A nanobody against a Chloroflexia glutaredoxin family protein

The target, a glutaredoxin family protein from a Chloroflexia bacterium: MPNMQSKPILYTQADCAESAKVRSWLTDHGIDFTERDASADVEAAQTLAATGTFATPLLVTEKTKVLGFRPEALEVALQLSG

The starting nanobody: QVQLVESGGGLVQAGGSLKVSCAASGRTLSGYDMAWFRQAPGKEREFVSGIFRSGIIVYADSVKGRFTISRDNTKNTVSLQMDSLKPEDTAVYYCAAIYYDDDDEYTRQILDYWGQGTQVTVSS

Predicted structure:
């Protein structure tokens, strides 16, 4: 099935336990994603602030955003429970 | 538990400067992301500036180049130096700390902790 959607983007910070939990969860579930370190990349930090959410980890898909380590919300956002 | 207290607001003429500060008690804030928001009468609350725990700083376009956010971990404060003030900067300024409660594996709402705000009024 062709999928024209962009890869999910995970916004993270260095030395952030919650960011590490989401990264590991995505990797364990075989999710192909782009990571942007908002603590090292000012443009990533600006994009994060523009969402009205000045916090990480934030997973952004074309349809929705998931803040924090919330496995049920991540599954819904990534359409994994099919 | 964190308590946030804003101070430093006041009345100032256009083109003037003012520094607002946010002091925290109950917890050290060096491990949290901090942000300033403002709300003018009849308008929605808007993001002004933030500082990540890493030290990375972000400004809204409307204040970039005029406002400077800083964190003093020794005093457990976050401050916003506001230069070249304009009447449209008139608002109540709120500081906020973003907190996660992962004891039950759920993330709390963004901006769980807010101060009562400090009024900044810029006259022409």

Residues are numbered sequentially along each chain. Every structure and binding effect you will meet here came from prediction, not measurement.

Let's look at the site. The target's F54 lay among binder residues D33, A35, F47, F52, V58 and I98. CDR2 reached the target's Q13, A38, S39 and the helix carrying A45, while CDR3 ran past its T56, L67, G68 and F69. Each candidate was built from the best design so far, the parent, and compared with it.

1. Introducing D to G at position 33, G to R at 50 and R to H at 53 was predicted to lower binding. No reliable pose emerged. In the parent, binder D33 hydrogen-bonded to target Q13, binder R53 lay against that same glutamine, and binder G50 grazed target F54. Losing the hydrogen bond or crowding the ring could each have contributed.

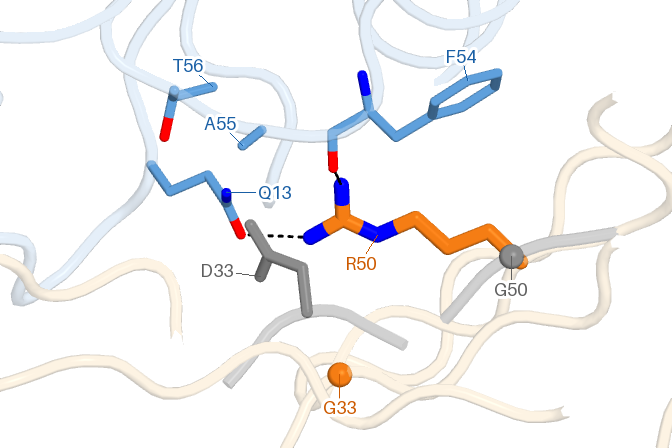
G to R at 50 and D to G at 33 near target Q13 and F54, with old side chains gray, new ones orange and target residues blue. Each close-up shows one of several predicted models, with close polar atoms joined by dashes; the discussion ignores those that don't recur across predictions.

2. Following S to D at position 54, D to N at 102 and T to Y at 107, the binder was expected to bind less tightly. Again the model could not place it with confidence. Binder D102 had been close to the similarly charged target E18, but any relief from neutralizing it was not enough. Tyrosine may have fitted poorly where binder T107 had met target G68 and the F69 backbone.

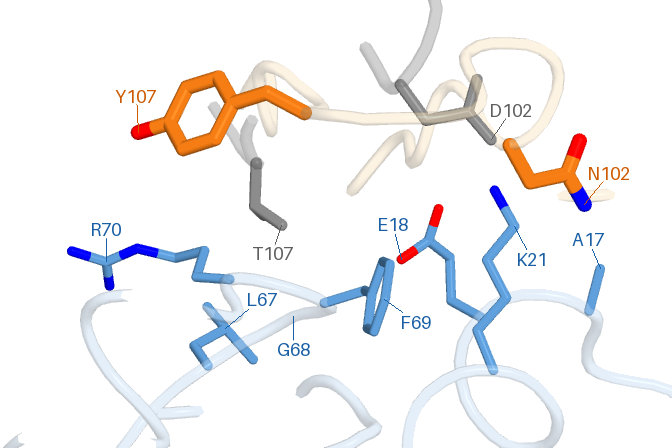
T to Y at 107 and D to N at 102, laid onto the parent's pose, near target E18, G68 and F69.

3. Introducing R to K at position 53 and I to F at 56 greatly increased the predicted affinity. Binder K53 hydrogen-bonded to target Q13, where arginine had only rested, and binder Y100 also gained a bond to Q13. Isoleucine had reached just target S39, whereas the phenylalanine spread across S39, A40, D41 and V42. A broad ring plausibly suited that stretch, although the two mutations cannot be credited separately. This became the parent.

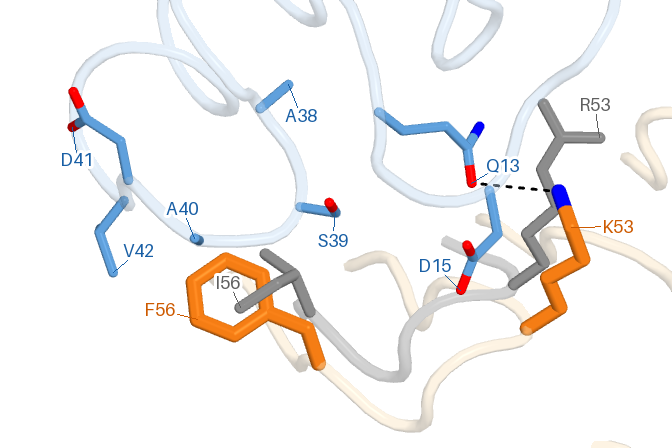
I to F at 56 and R to K at 53, with target Q13 and S39 through V42.

4. The modelled effect of F to S at position 56 with Q to R at 109 was strongly detrimental. Serine bonded to the backbone of target S39 but gave up the rest of the ring's footprint. Binder Q109 had touched target E18 and bonded to K21, while arginine found no lasting partner. The pose moved, and binder K53 and Y100 both lost their bonds to target Q13.

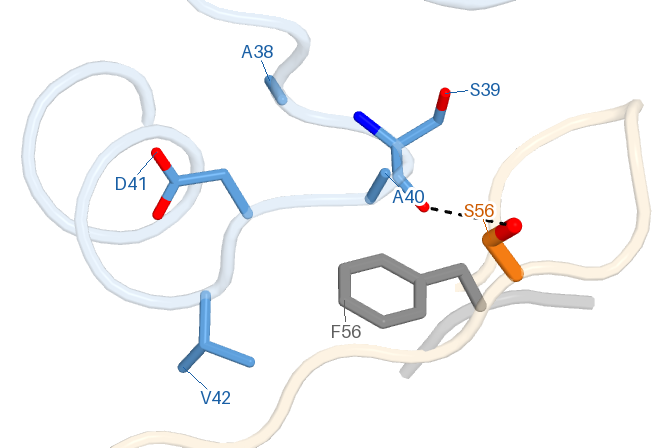
F to S at 56, beside target A38 through V42.

5. Here's what G to R at position 50 and V to Y at 58 did: they sharply lowered predicted affinity. There was no trustworthy pose to inspect. Both replaced small binder residues lying close to the target, G50 by its F54 and V58 against its A45, so I would suspect crowding.

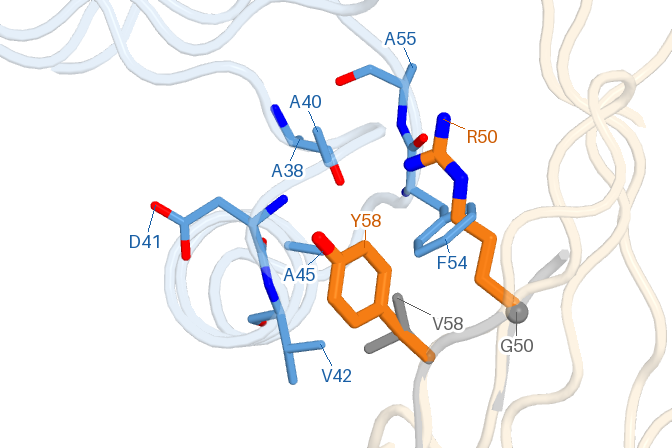
V to Y at 58 and G to R at 50, laid onto the parent's pose, near target A45 and F54.

6. Introducing G to W at position 50 and Q to E at 109 was predicted to lower binding greatly. Tryptophan touched target A45, L48, A49, F54 and A55, but the pose shifted. Binder F47 lost target F54, and binder F37 left target G52 and T53 for F54. The new glutamate only brushed target R70. The indole may have disrupted an existing fit, so added contact need not mean a better interface.

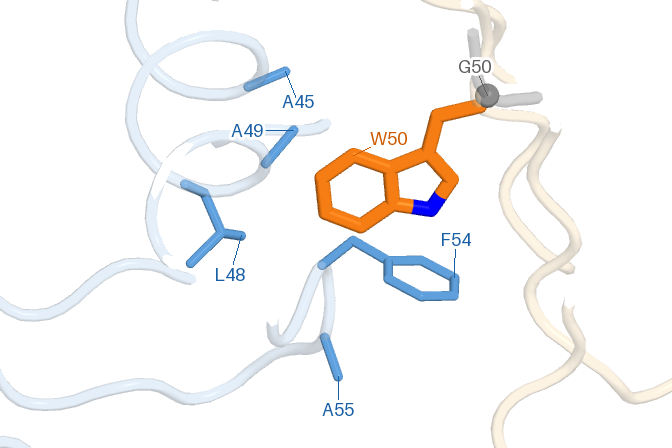
G to W at 50, among target A45, L48, A49, F54 and A55.

7. Following S to N at position 54 and Q to G at 109, the binder was expected to bind more tightly. Binder S54 had only skimmed target S39, and the longer asparagine hydrogen-bonded to its backbone. Glycine gave up the glutamine's bond to target K21 and hardly reached E18. The new bond may have outweighed that loss, or glycine may have eased the CDR3 conformation. Both mutations were carried forward.

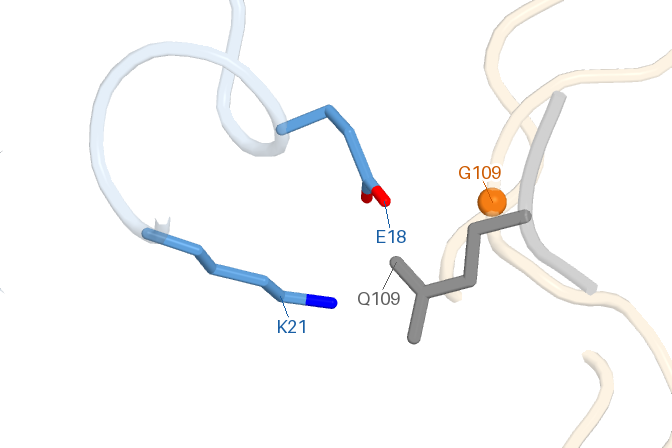
Q to G at 109, near target E18 and K21.

8. Introducing F to A at position 52, F to M at 56 and G to N at 109 greatly decreased the computed affinity. The complex could not be modelled with confidence. Binder F52 had bridged target Q13, A38, S39, A45 and F54, a span alanine could hardly cover. With the ring at binder 56 also gone, CDR2 had probably lost much of its grip.

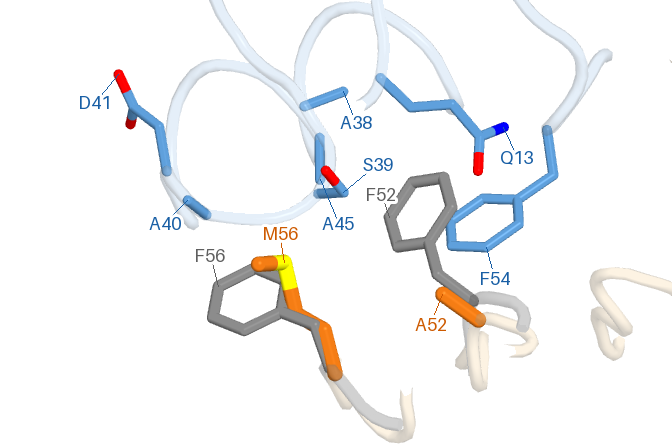
F to M at 56 and F to A at 52, laid onto the parent's pose, near target Q13, S39, A45 and F54.

9. The predicted effect of N to S at position 54 with Y to R at 59 was strongly detrimental. Serine bonded to target Q13 in place of the S39 backbone. Binder Y59 had used its own backbone to bond to target Q46, and arginine kept only a faint contact there. The binder shifted, its F52 leaving target A45 and its F37 leaving G52 and T53. The two original bonds may have helped hold CDR2 in register.

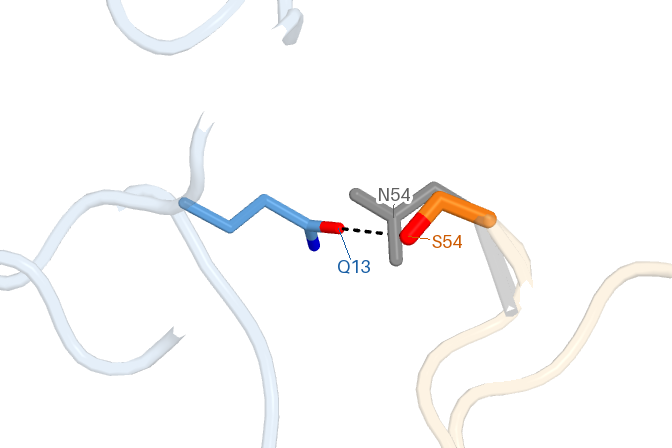
N to S at 54 near target Q13, with the old binder laid onto the new pose.

10. Here's what Y to L at position 59 and Y to A at 100 did: they lowered predicted affinity. Leucine preserved the backbone bond to target Q46. Alanine, however, touched only target E18, whereas the tyrosine had bonded to Q13 and the T56 backbone while lying against T56. That makes binder position 100 the likelier source of the loss.

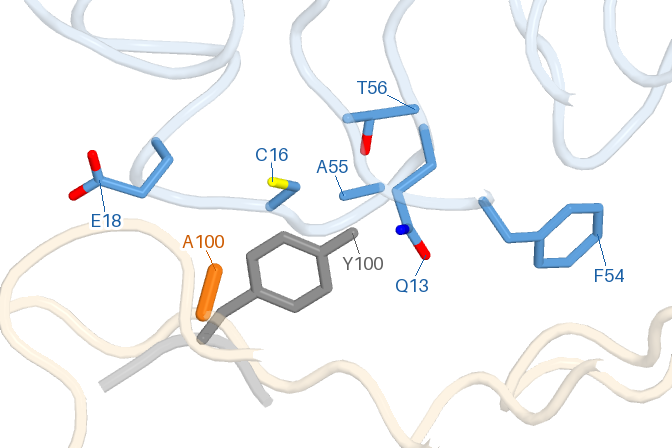
Y to A at 100, near target Q13, E18 and T56.

11. Introducing D to I at position 33, N to S at 54 and Y to I at 100 was predicted to lower binding substantially. No dependable pose was found. Binder D33 and Y100 had both bonded to target Q13, which isoleucine side chains cannot do. Together with the removal of binder N54, this probably stripped away too much polar anchoring.

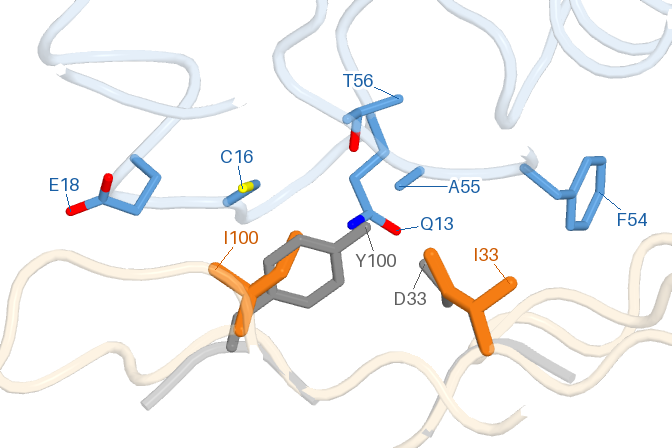
Y to I at 100 and D to I at 33, near target Q13, F54 and T56.

12. Following D to S at position 33, I to V at 51 and F to L at 52, the binder was expected to bind far less tightly. Its placement was uncertain. Binder I51 had scarcely met target F54, so I would look first to the other two mutations, which shortened one partner of target Q13 and removed the ring from another.

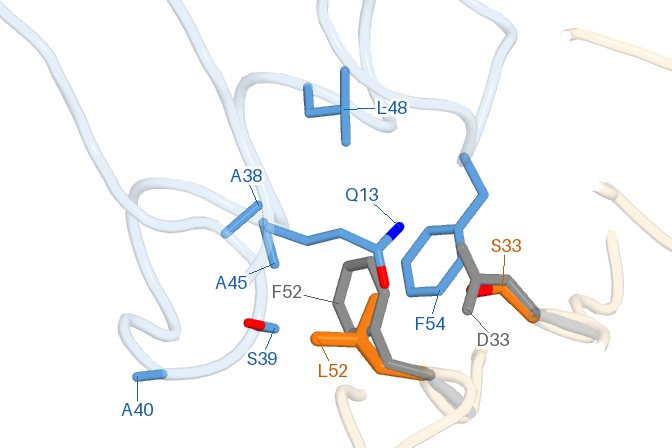
F to L at 52 and D to S at 33, laid onto the parent's pose, near target Q13, A38 and F54.

13. Introducing F to V at position 56 and V to A at 58 greatly decreased the modelled affinity. Valine reached only target S39, much as the original isoleucine had. Alanine kept target A45 and added F54, but binder F52 lost target Q13 and S39, and binder D61 lost its bond to target Q46. Hydrophobicity alone seemed insufficient at 56 without the ring's reach.

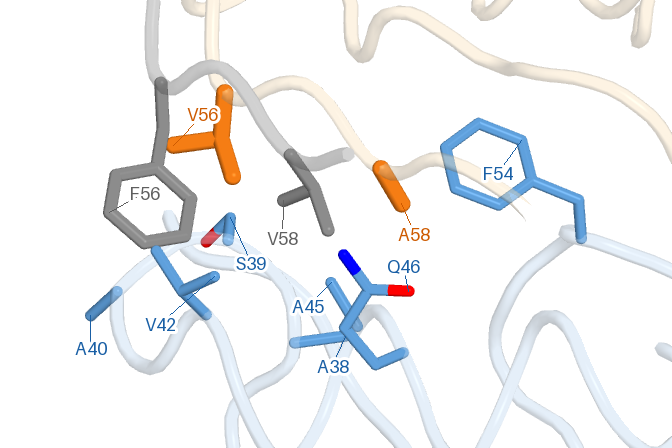
F to V at 56 and V to A at 58, near target S39, V42, A45 and F54.

14. The computed effect of F to Y at position 52, F to T at 56 and Y to L at 100 was strongly detrimental. The new tyrosine bonded to the backbone of target F54 but lost A45. Threonine retained only target S39, and leucine traded the bonds to target Q13 and T56 for contact with E18. The pose changed too. With several anchors altered together, we cannot single one out.

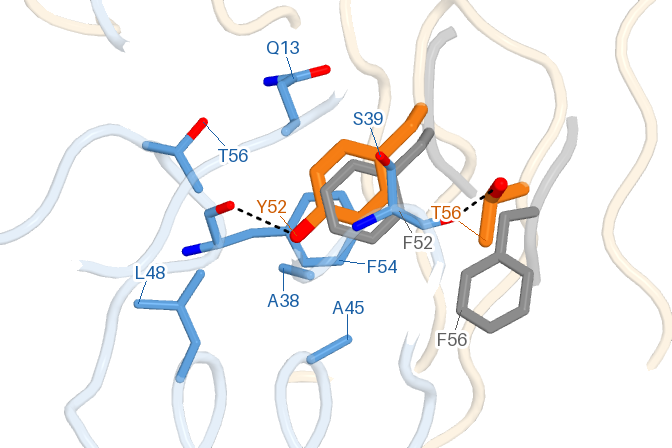
F to Y at 52 and F to T at 56, near target S39, A45 and F54.

15. Here's what F to L at position 52 and I to G at 110 did: they sharply lowered predicted affinity. Leucine kept most of the ring's partners but missed target A45, and glycine left target L67 almost untouched. As the binder moved, its K53 and Y59 lost their bonds to target Q13 and Q46, respectively. Reduced hydrophobic contact in both loops may have loosened the fit.

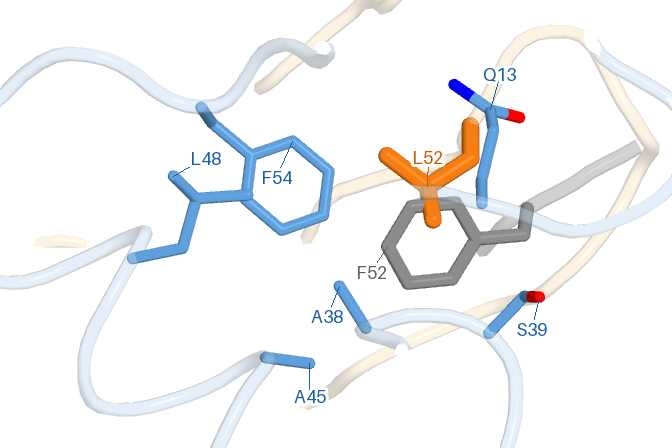
F to L at 52, near target Q13, A38, A45 and F54.

16. Introducing I to L at position 51, F to Y at 52 and Y to D at 100 was predicted to lower binding greatly. Binder 51 remained marginal to the interface. Tyrosine at 52 again gained the target F54 backbone and lost A45. Aspartate gave up the bonds to target Q13 and T56 and lay against E18, where like charges might repel.

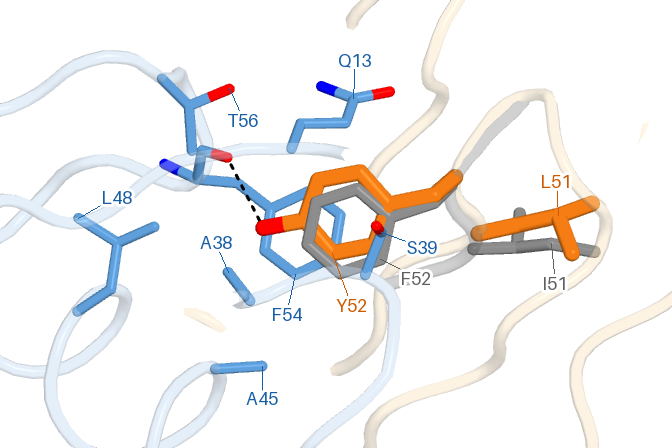
F to Y at 52 and I to L at 51, near target Q13, A45 and F54.

17. Following I to L at position 51, K to G at 53 and G to P at 109, the binder was expected to bind much less tightly. Leucine changed little in contact terms, while glycine removed the lysine's bond to target Q13. Proline gained target A55, but it also restricts the backbone and lacks an amide hydrogen. The lost bond or a stiffer CDR3 could account for the drop.

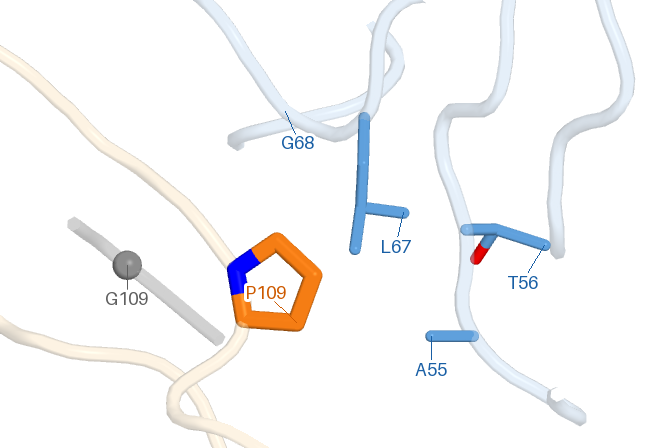
G to P at 109 near target A55, T56 and L67, with the old binder laid onto the new pose.

18. Introducing T to E at position 107, R to T at 108 and I to L at 110 increased the predicted affinity. In this parent, binder 107 and 108 had no persistent target contacts. Now T108 bonded to target E18, paired backbone to backbone with F69, and lay against F69 and R70. Binder L110 kept target L67 and added A55, while E107 made only light contact. The backbones of binder D104 and G109 bonded to target K21 and E18, respectively. CDR3 seemed better seated as a whole, and this became the parent.

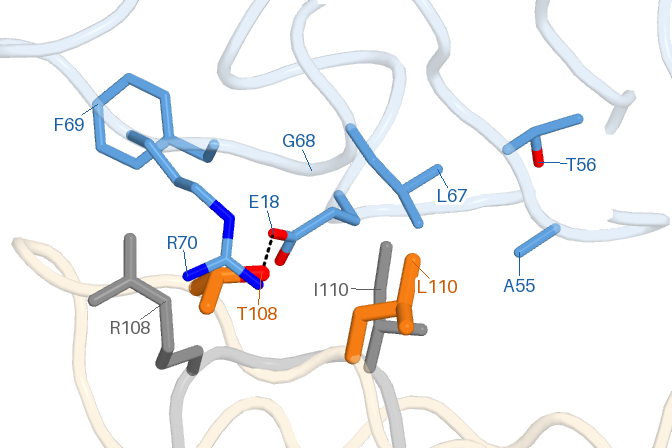
I to L at 110 and R to T at 108, near target E18, A55, L67, F69 and R70.

19. The predicted effect of Y to L at position 32, K to R at 53 and D to V at 112 was detrimental. Binder 32 and 112 had no stable target contact before or after. Arginine still bonded to target Q13, but binder Y100 lost bonds to target Q13 and T56 and its contact with C16. The larger guanidinium may have disturbed that network, though indirect effects of the other mutations remain possible.

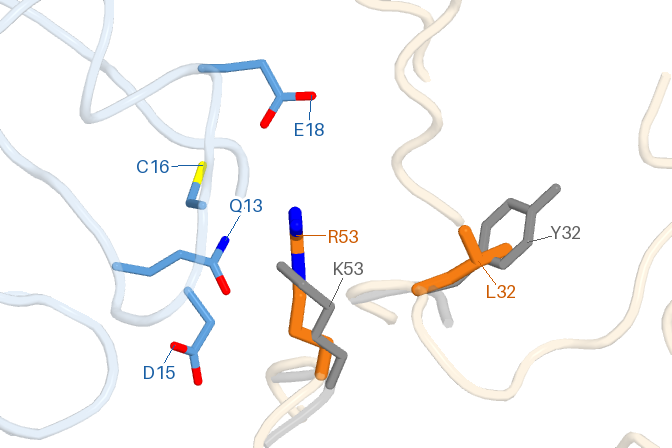
K to R at 53 and Y to L at 32, with target Q13, D15, C16 and E18.

The best design was therefore candidate 18, which also carried the mutations of candidates 3 and 7. Its interface was modelled with confidence, and it was predicted to bind far better than the starting nanobody.

Its sequence: QVQLVESGGGLVQAGGSLKVSCAASGRTLSGYDMAWFRQAPGKEREFVSGIFKNGFIVYADSVKGRFTISRDNTKNTVSLQMDSLKPEDTAVYYCAAIYYDDDDEYETGLLDYWGQGTQVTVSS

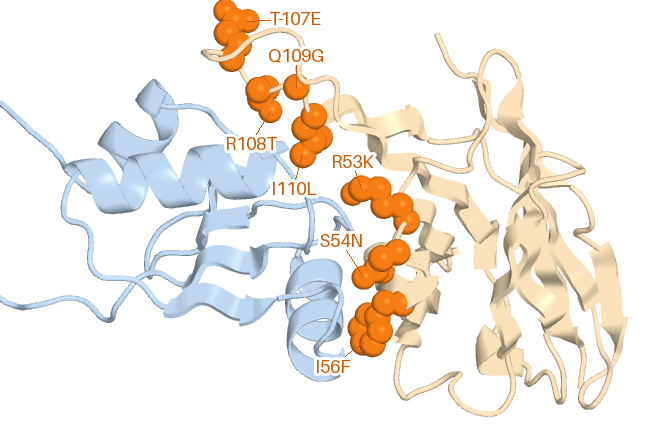
The final complex, with the target pale blue, the binder pale orange and side chains differing from the start as orange spheres.

So what did this target want? Because mutations came in groups, each preference is an inference. The predictions favored a hydrophobic cradle for target F54, built from binder A35, F47, F52 and I98, with glycine left at 50 and valine at 58. They favored phenylalanine at binder 52, bridging target Q13 and A45, and again at 56, covering target A38 through V42.

Around that core, they favored hydrogen-bonding side chains: binder D33, K53 and Y100 converging on target Q13, Y100 also holding target T56, and binder N54 reaching the target S39 backbone. Further along CDR3, they favored threonine at 108 against target E18 and F69, glycine at 109, and leucine at 110 over target A55 and L67.

The predictions argued against bulk at binder 50, smaller side chains at 52 or 56, tyrosine at 52, and replacing Y100 or D33. Above all, they disfavored gaining a new contact at the cost of the ones already holding the binder in place.